# Reading a nanobody interface on AbiGI

A tyrosine in a surface loop of the bacterial abortive infection protein AbiGI offers a binder two kinds of grip: a ring to pack against and a backbone to hydrogen-bond with. Our binder is a nanobody, numbered sequentially rather than by an antibody scheme. All structures and binding outcomes here are computed estimates, and none has been measured.

Target sequence: MDYKKQIEQHLENSGGIITASYCRSKKIPTVYLSRLVREGDLQRVAEGLYISEEGMYDDYYYFQYRFKKAVFSYETALHLLGATDKIPQDMDVTVYYSYKFNKAPFGVNIHYVNKEIHGLGVVEARTMFNNPVRVYSYERTLCDFIAHEDKMDREVYVKLIRSYSKYAKRDIQALYEIATRMGIDKEVKALMEVVYE

Starting nanobody: QVQLVESGGGLVQAGGSLRLSCAASGFTHPPGRMYWYRQAPGKEREWVAAINIVNGSTEYADSVKGRFTISRDNAKNTVYLQMNSLKPEDTAVYYCYVFVFDGYWGQGTQVTVSA

Modelled complex:
């Protein structure tokens, strides 16, 4: 399959976006991206990021392309994992304390954690355009909700745990390992016992 | 140059209806999601509704569920907010919003609901 065909095939599976980094990873010479821009088949929308004429803006992918240390968390993580059918009202992201957003966009909820916790439970998810993003696993997300200083109504926690019990990829051992690393294993156990009666 | 333009606001009595529009122009490609927010005098801007452009799914703030409906006309690159059973507490400037590397707001359209 020639390089132009490989690019076209990728665009069909990504909502019309492609990166120079993707091309390098597949050993596709990036000169083909420049040629497609000159031909009008692609538009460069950021350094190393291109969109086709029929492409759509992938808000989660674009956000993380701009803010590479931000991991999608909380309700946004559950949405991206396919664990809920709700559209989150805000984009929830987590960074470490020394990371600063001087001009974070409106509608973005920024959560801060210690740097040693920041990488805990990071997995890959796919946006609705099939583009890869970094999110917290369901297990880490439960721990984030439970550990949060601003407590939610109890029925929200019950719904979260009940939905988790139906999640086919759930890993109870990983849940407690993450909870222990975050210092909340007792709180997690208590909520699990209440939900299961 | 990217632009979001709201229209359809006005003065209406409680129990009445209005339909807001948000026309998007200058975007070379459609956004994957579009939002409505509102801001009452002296209050923070708050989320009202969202629509996923690809699969059509919607979500609403609890305060407007069952009364407001968000929809889209893809051919016109326009999003609508049908507001029924309006209450005085719905009085606000209504904004549409999209995110593409950064957030883009419209200028807002005033909705005033009299008792």
């Amino acid at each position: 399959m020639d390089y132009k065909k490989q690019i076209e095939q990728h665009l069909e599976n990504s909502g019309g976006i492609i990166t120079a980094s993707y091309c390098r990873s597949k050993k596709i010479p990036t000169v083909y991206l420049s040629r497609l821009v000159r031909e009008g088949d692609l538009q460069r929308v950021a350094e190393g990021l291109y969109i086709s004429e029929e492409g759509m803006y992938d808000d989660y992918y674009y956000f993380q392309y701009r803010f590479k240390k931000a991991v999608f968390s909380y309700e946004t993580a559950l949405h991206l994992l396919g664990a809920t059918d709700k559209i989150p009202q805000d984009m929830d992201v987590t960074v470490y304390y020394s990371y600063k957003f001087n001009k974070a966009p409106f509608g973005v909820n920024i959560h801060y954690v210690n740097k040693e916790i920041h990488g805990l439970g990071v997995v890959e998810a796919r946006t609705m355009f099939n583009n890869p993003v970094r999110v917290y696993s369901y297990e880490r997300t439960l721990c984030d909700f439970i550990a949060h200083e601003d407590k939610m109504d109890r029925e929200v926690y019950v719904k979260l745990i009940r939905s988790y019990s139906k999640y086919a990829k759930r890993d109870i051992q990983a849940l407690y390992e993450i909870a222990t690393r975050m210092g909340i294993d007792k709180e997690v156990k208590a909520l699990m016992e209440v939900v299961y009666e | 140059q990217v632009q979001l333009v709201e229209s359809g606001g006005g003065l209406v009595q409680a129990g009445g209806s209005l339909r807001l529009s948000c026309a998007a122009s200058g975007f070379t490609h459609p956004p994957g999601r579009m939002y409505w927010y509102r801001q009452a005098p002296g209050k923070e801007r708050e989320w009202v509704a969202a629509i996923n452009i690809v699969n059509g799914s919607t979500e609403y703030a609890d305060s407007v569920k069952g009364r407001f409906t968000i929809s889209r006309d893809n051919a016109k690159n326009t999003v609508y907010l049908q507001m029924n059973s309006l209450k005085p507490e719905d009085t606000a400037v209504y904004y549409c919003y999209v995110f593409v590397f950064d957030g883009y707001w419209g200028q807002g359209t005033q909705v005033t609901v009299s008792a």

That tyrosine is the target's Tyr57. The nanobody's first binding loop, CDR1, runs alongside it. CDR2 meets the target's Met56, Met128 and Phe129, CDR3 reaches the helix bearing Tyr62 and Arg66, and framework residues gather around the target's Phe106. Each trial swaps binder residues in the current lead, the best design so far, and the contact partners named belong to the target.

## Trial 1

We swap Phe99 to Leu, Asp102 to Asn and Gly103 to Arg. Phe99 packs on Asp59, Phe63 and Pro105, Asp102 forms a salt bridge with Arg66, and Gly103 grazes Pro105.

For binding the target, these swaps presumably make the binder far inferior to the current lead. No reliable pose emerges. Removing a negative charge and adding a positive one near the target's Arg66 could be costly, but the swaps cannot be separated.

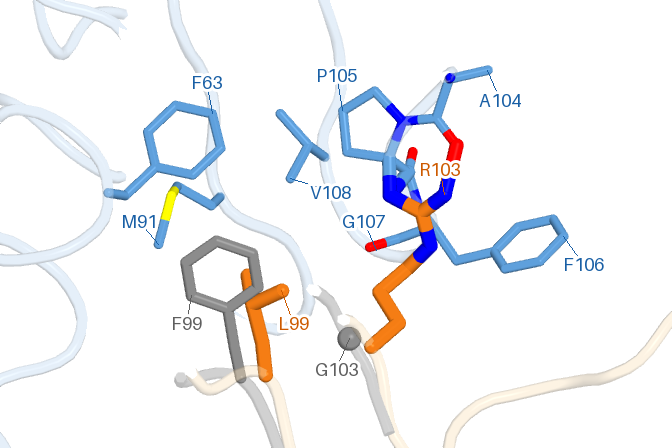
Phe99 to Leu and Gly103 to Arg near Phe63, Pro105 and Phe106, with old side chains gray, new ones orange and target residues blue. Each close-up shows one of several predicted models, with close polar atoms joined by dashes; the discussion ignores those that don't recur across predictions.

## Trial 2

The swaps are Gly32 to Asp, Asn52 to Phe and Val54 to Ala. Gly32 makes a backbone hydrogen bond with Tyr57, Asn52 rests on Met128, and Val54 touches Met56, Met128 and Phe129.

The combination makes predicted binding weaker, and the binder's placement becomes uncertain. The new aspartate may repel the target's Asp59, phenylalanine may crowd its site, or alanine may leave a hydrophobic patch uncovered.

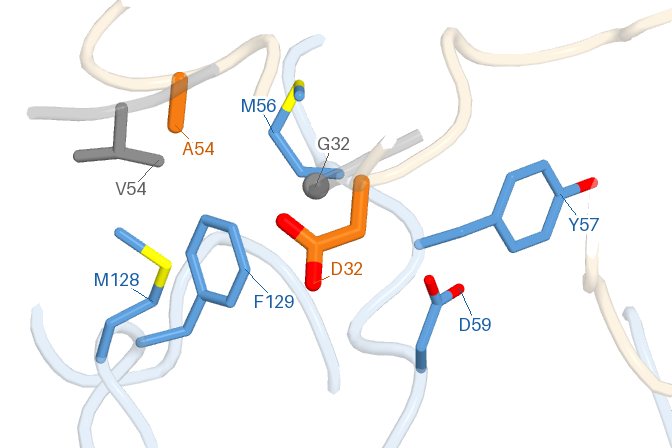
Gly32 to Asp and Val54 to Ala near the target's Met56, Tyr57, Asp59 and Phe129.

## Trial 3

Here we combine Ser57 to Gly, Thr58 to Leu and Gly103 to Arg. The binder's Ser57 and Thr58 only brush Ile87, as Gly103 does Pro105.

Upon these swaps, the complex is predicted to form far less readily. No dependable pose is found. Arg103 also appears in trial 1, which suggests a long, charged side chain fits poorly there, though it is never tested alone.

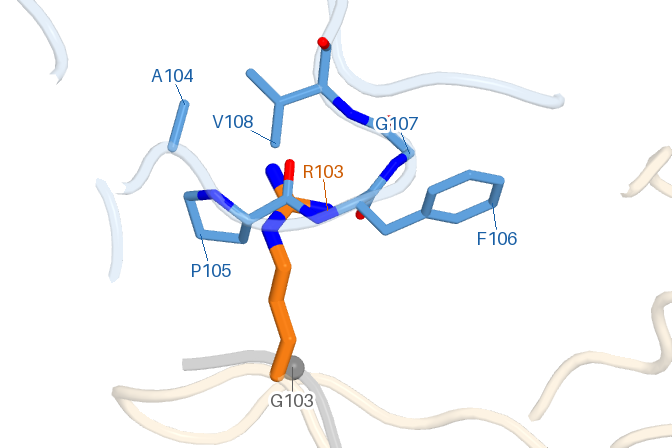
Gly103 to Arg, with the variant laid onto the earlier design's pose, beside the target's Pro105 and Phe106.

## Trial 4

Tyr97 to Pro replaces a residue that hydrogen-bonds to the backbone of Phe106.

This swap presumably leaves the binder inferior to the current lead in binding, and its pose is unresolved. Proline removes the aromatic ring beside the target's Phe106 and, lacking a backbone NH, probably disturbs the strand leading into CDR3.

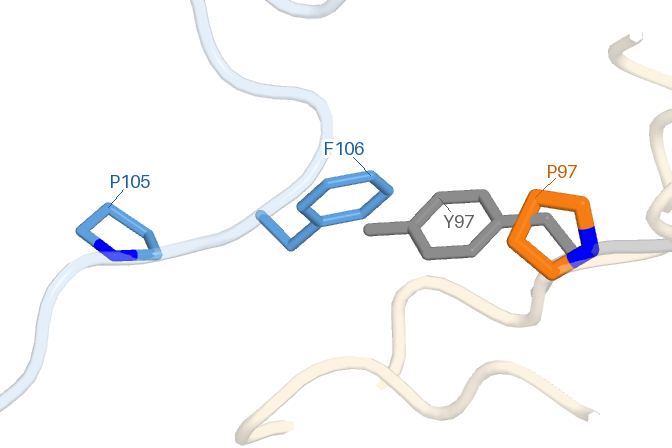
Tyr97 to Pro beside the target's Pro105 and Phe106.

## Trial 5

Phe99 to Tyr adds a hydroxyl to the ring that contacts Asp59, Phe63 and Pro105.

Modelled binding is about the same. Tyr99 packs only on Phe63, and the binder's Asp102 loses its salt bridge with Arg66. Apparently those lost contacts are not individually essential.

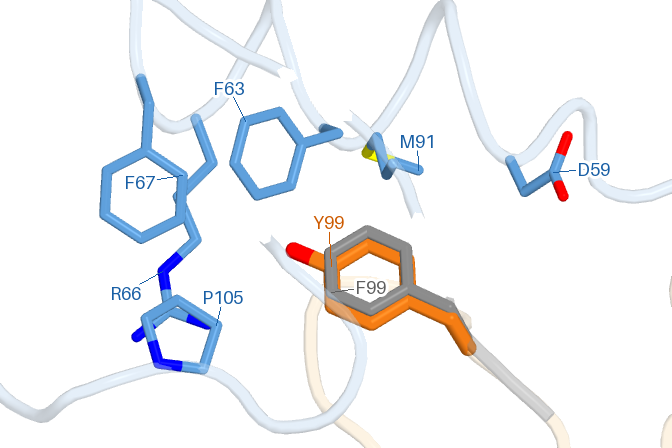
Phe99 to Tyr among the target's Asp59, Phe63, Arg66 and Pro105.

## Trial 6

Val100 to Phe enlarges a side chain that lies against Tyr57 and Tyr62.

After this swap, the complex is expected to form less readily. The binder has no trustworthy placement. A likely reason is that the space beside the target's two tyrosines suits a compact side chain and cannot take another ring.

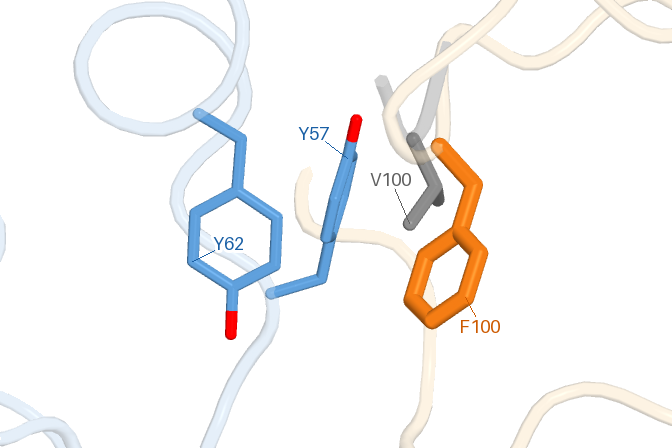
Val100 to Phe beside the target's Tyr57 and Tyr62.

## Trial 7

Ser57 to Gly, now alone, removes a binder side chain at the fringe of Ile87.

In predicted binding, the variant is on par with the current lead. Glycine keeps the same glancing contact, so the serine seems to contribute little. This shifts suspicion in trial 3 toward the other two swaps.

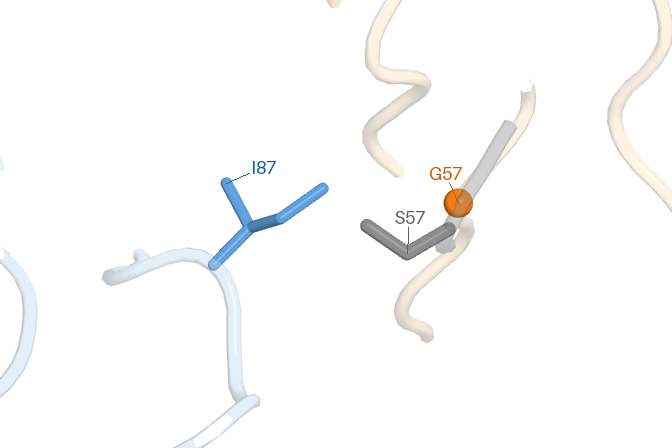
The binder's Ser57 to Gly near the target's Ile87.

## Trial 8

Phe27 to Leu changes a CDR1 residue that only skims Tyr57.

The swap makes no real difference to computed binding. Leu27 packs on Tyr57, while the binder's Tyr37 gains a hydrogen bond to Asp90 and Phe101 trades Val45 for Tyr65. Thr28 stops packing on Gln43, and the gains and losses may simply cancel.

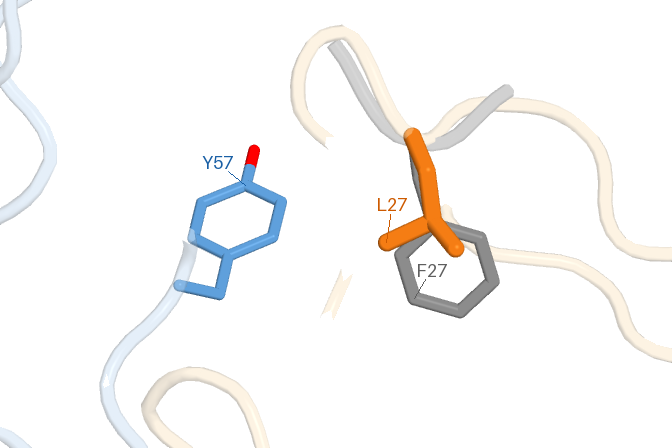
Phe27 to Leu beside the target's Tyr57.

## Trial 9

Ser57 to Thr adds a methyl group to the binder residue that brushes Ile87.

With this swap, the complex is predicted to form about as readily. Thr57 makes no persistent contact with the target, consistent with a position outside the working interface.

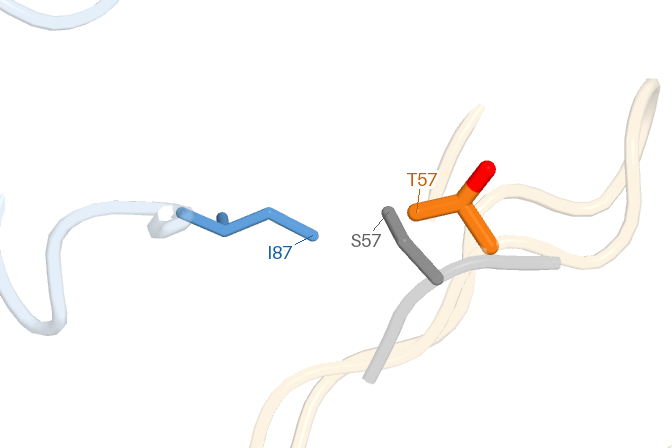
The binder's Ser57 to Thr near the target's Ile87.

## Trial 10

Asn52 to Ile exchanges a polar side chain resting on Met128 for a hydrophobic one of similar size.

For binding the target, this presumably makes the binder superior, and the variant becomes the current lead. Ile52 packs on both Ile87 and Met128, although the binder's Phe99 loses touch with Asp59. A branched hydrocarbon probably suits these two greasy neighbors better than an amide does.

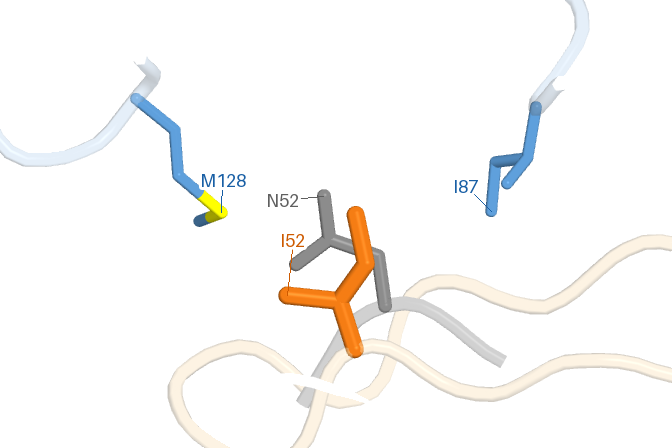
Asn52 to Ile by the target's Ile87 and Met128.

## Trial 11

We swap Thr28 to Asn, Ile52 to Pro and Phe101 to Leu. Thr28 hydrogen-bonds to Gln43 and Tyr57, and Ile52 touches Ile87 and Met128. Phe101 packs on Val45, Ala46, Leu49 and Tyr62, and its backbone bonds to Arg66.

These swaps make predicted binding much weaker, with no credible pose. All three binding loops change at once, so blame cannot be assigned. Proline may distort CDR2, and leucine may cover less of the hydrophobic surface.

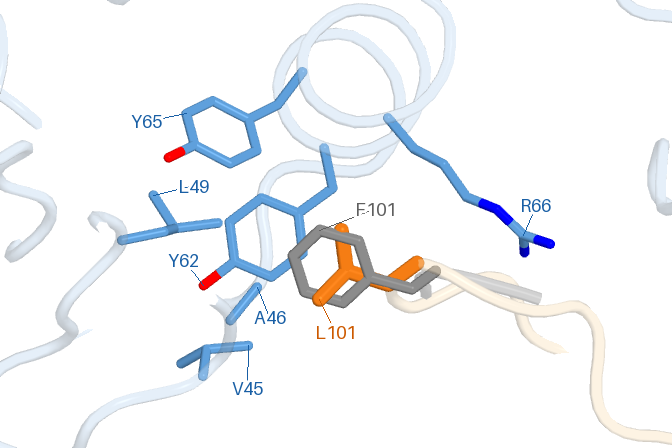
Phe101 to Leu among the target's Val45, Ala46, Leu49, Tyr62 and Arg66.

## Trial 12

Gly32 to Ser adds a small side chain where only the binder's backbone bonds to Tyr57.

Upon this swap, the complex is expected to form more readily, and Ser32 joins the current lead. It hydrogen-bonds to Tyr57's backbone and to Asp59, and packs on Phe129. Elsewhere, the binder's Phe99 gains Met91 and Phe101 loses Leu49. A small, neutral hydroxyl plausibly fills the gap without the repulsion that aspartate risks.

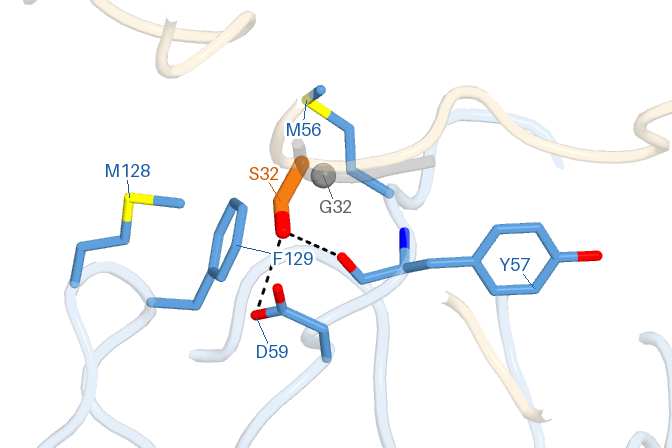
Gly32 to Ser near the target's Tyr57, Asp59 and Phe129.

## Trial 13

Phe99 to Pro removes a ring that now packs on Phe63, Met91 and Pro105.

The variant is presumably on par with the current lead in binding, and is not kept. Pro99 only grazes Asp59, but the binder's Tyr35 now bonds to Pro88's backbone and packs on Gln89. Phe101 gains Tyr57 while losing Val45 and its bond to Arg66. The new contacts seem to compensate for the missing ring.

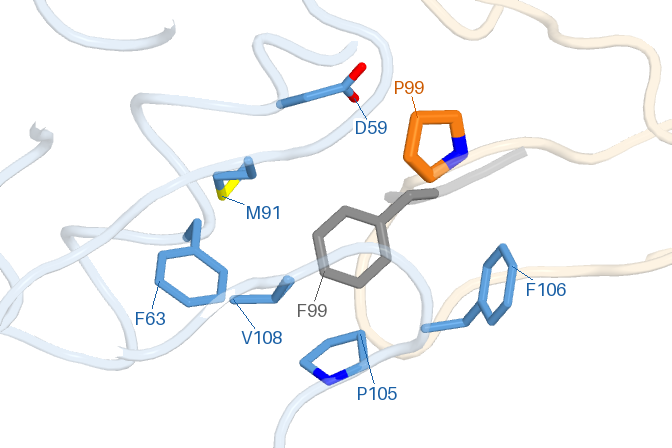
Phe99 to Pro near the target's Asp59, Phe63, Met91 and Pro105.

## Trial 14

The swaps are Phe27 to Leu, His29 to Ser and Phe99 to Thr. Phe27 skims Tyr57, and Phe99 touches Phe63, Met91 and Pro105. His29 packs on Gln43, Ile51, Gly55 and Tyr57 and bonds to Ser52's backbone.

Together they make modelled binding far weaker. Ser29 touches Tyr57 and bonds to Gly55's backbone, Leu27 has no lasting contact, Thr99 scarcely reaches Asp59, and the binder's Val54 loses Met56. Since positions 27 and 99 have tolerated swaps, losing the histidine ring is the likeliest cause, though it is not isolated.

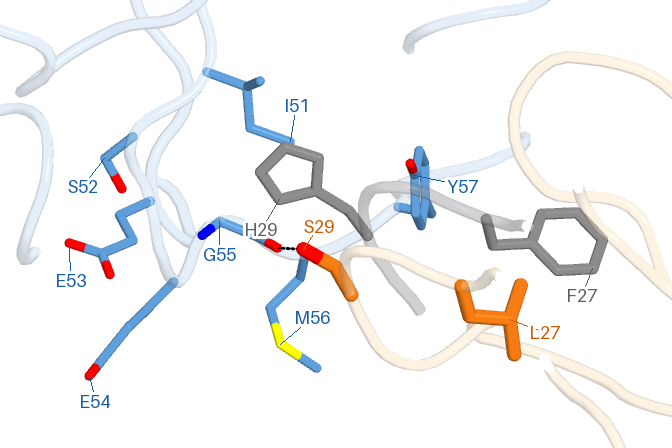
His29 to Ser and Phe27 to Leu near the target's Ile51, Ser52, Gly55 and Tyr57.

## Trial 15

Thr58 to Phe puts a large ring at a position that just brushes Ile87.

After this swap, the complex is predicted to form about as readily. Phe58 makes the same marginal contact, so the added bulk probably finds nothing to pack against.

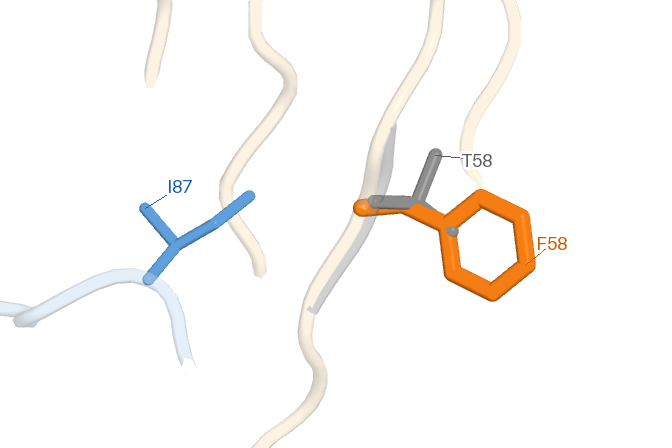
Thr58 to Phe near the target's Ile87.

## Trial 16

We combine Pro30 to Arg, Tyr97 to Trp and Phe99 to Pro. Pro30 packs on Met56 and pairs backbones with Tyr57. Tyr97 packs on Phe106 and bonds to its backbone, while Phe99 touches Phe63, Met91 and Pro105.

These swaps presumably make the binder superior in binding, and all three enter the current lead. Arg30 keeps proline's contacts and adds a backbone bond with Gly55, plausibly because it has the NH that proline lacks. Trp97 packs on Phe106 without the hydrogen bond, and Pro99 packs on Asp59.

The binder's Tyr35 again engages Pro88 and Gln89, and Phe101 gains a backbone bond to Tyr57 while leaving Val45. Thr28 loses its bond to Tyr57, and Ser32 its bond to Asp59. Pro99 alone was neutral, so the other swaps probably contribute, but neither is isolated.

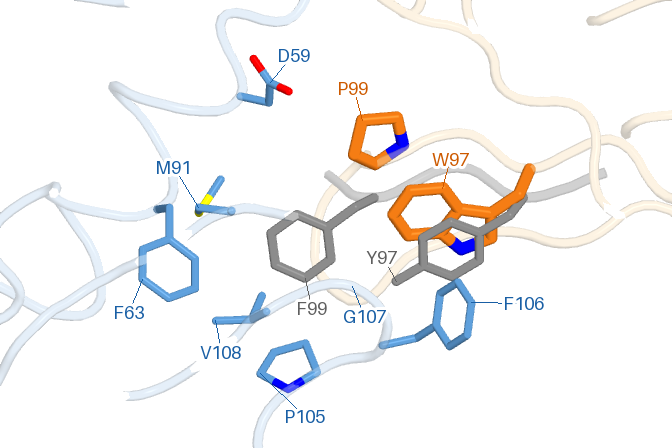
Phe99 to Pro and Tyr97 to Trp near the target's Asp59, Phe63, Pro105 and Phe106.

## Trial 17

Arg30 to Lys changes a residue that packs on Met56 and makes backbone bonds with Gly55 and Tyr57.

Computed binding is essentially no different, and arginine stays. Lysine reproduces these contacts, suggesting that the backbone and aliphatic stem matter more than the particular charged tip.

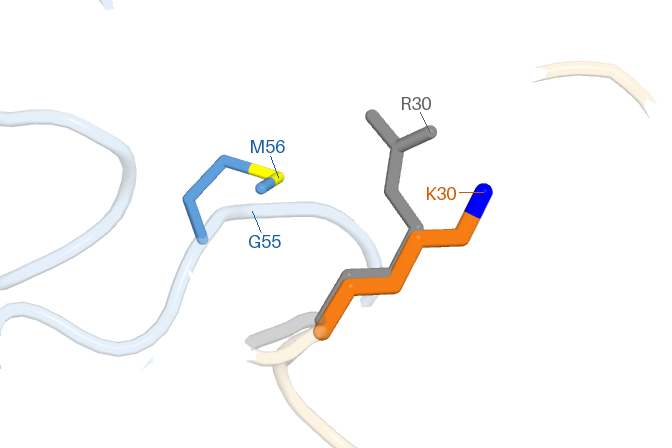
Arg30 to Lys beside the target's Gly55 and Met56.

## Trial 18

Val100 to Ala trims a side chain that packs on Tyr57.

Upon this swap, the complex is expected to form less readily. Ala100 still touches Tyr57, so the contacts alone do not explain the loss. Taken with trial 6, the result suggests a fit by size, with alanine too small and phenylalanine too large.

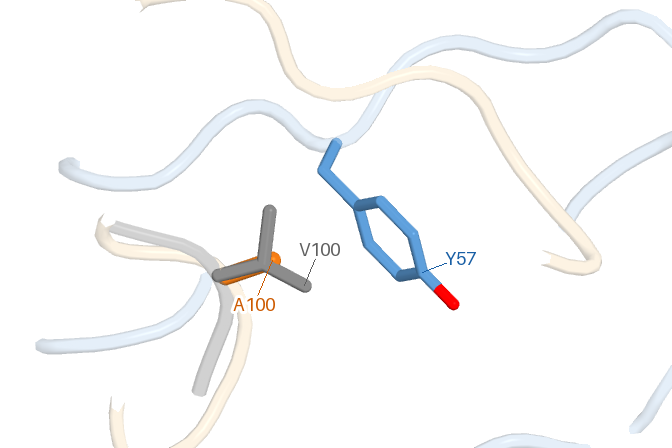
Val100 to Ala beside the target's Tyr57.

## What this target wants from a binder

The best design is that of trial 16, carrying Pro30 to Arg, Gly32 to Ser, Asn52 to Ile, Tyr97 to Trp and Phe99 to Pro. It is predicted to bind far better than the start, with a confidently modelled interface.

Final nanobody: QVQLVESGGGLVQAGGSLRLSCAASGFTHRPSRMYWYRQAPGKEREWVAAIIIVNGSTEYADSVKGRFTISRDNAKNTVYLQMNSLKPEDTAVYYCWVPVFDGYWGQGTQVTVSA

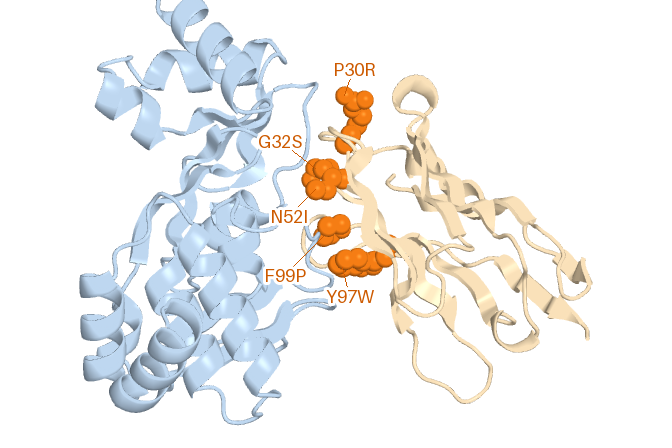
The final complex, with the target pale blue, the binder pale orange and side chains that differ from the start as orange spheres.

The predictions favor a binder that grips the target's loop from Gly55 to Tyr57. That means keeping the His29 ring, with a backbone donor such as Arg or Lys at 30, a small hydroxyl at 32 and a medium-sized hydrophobe at 100, alongside Phe101. In CDR2, they favor hydrophobic side chains, with Ile52 against Ile87 and Met128, and Val54 against Met56 and Phe129.

The favored design also sets the aromatic Tyr37, Trp97 and Trp105 around the target's Phe106, and places Tyr35 and Trp47 on Gln89. Its charges complement the target's, with Arg33 facing Asp59 and Asp102 facing Arg66.

Binder positions 27, 57, 58 and 99 tolerate the single swaps tried. The predictions disfavor proline at 97 and either shrinking or enlarging Val100. Arg103, Asp32, Ser29 and proline or phenylalanine at 52 also deserve caution, although each fared poorly only in combination with other swaps.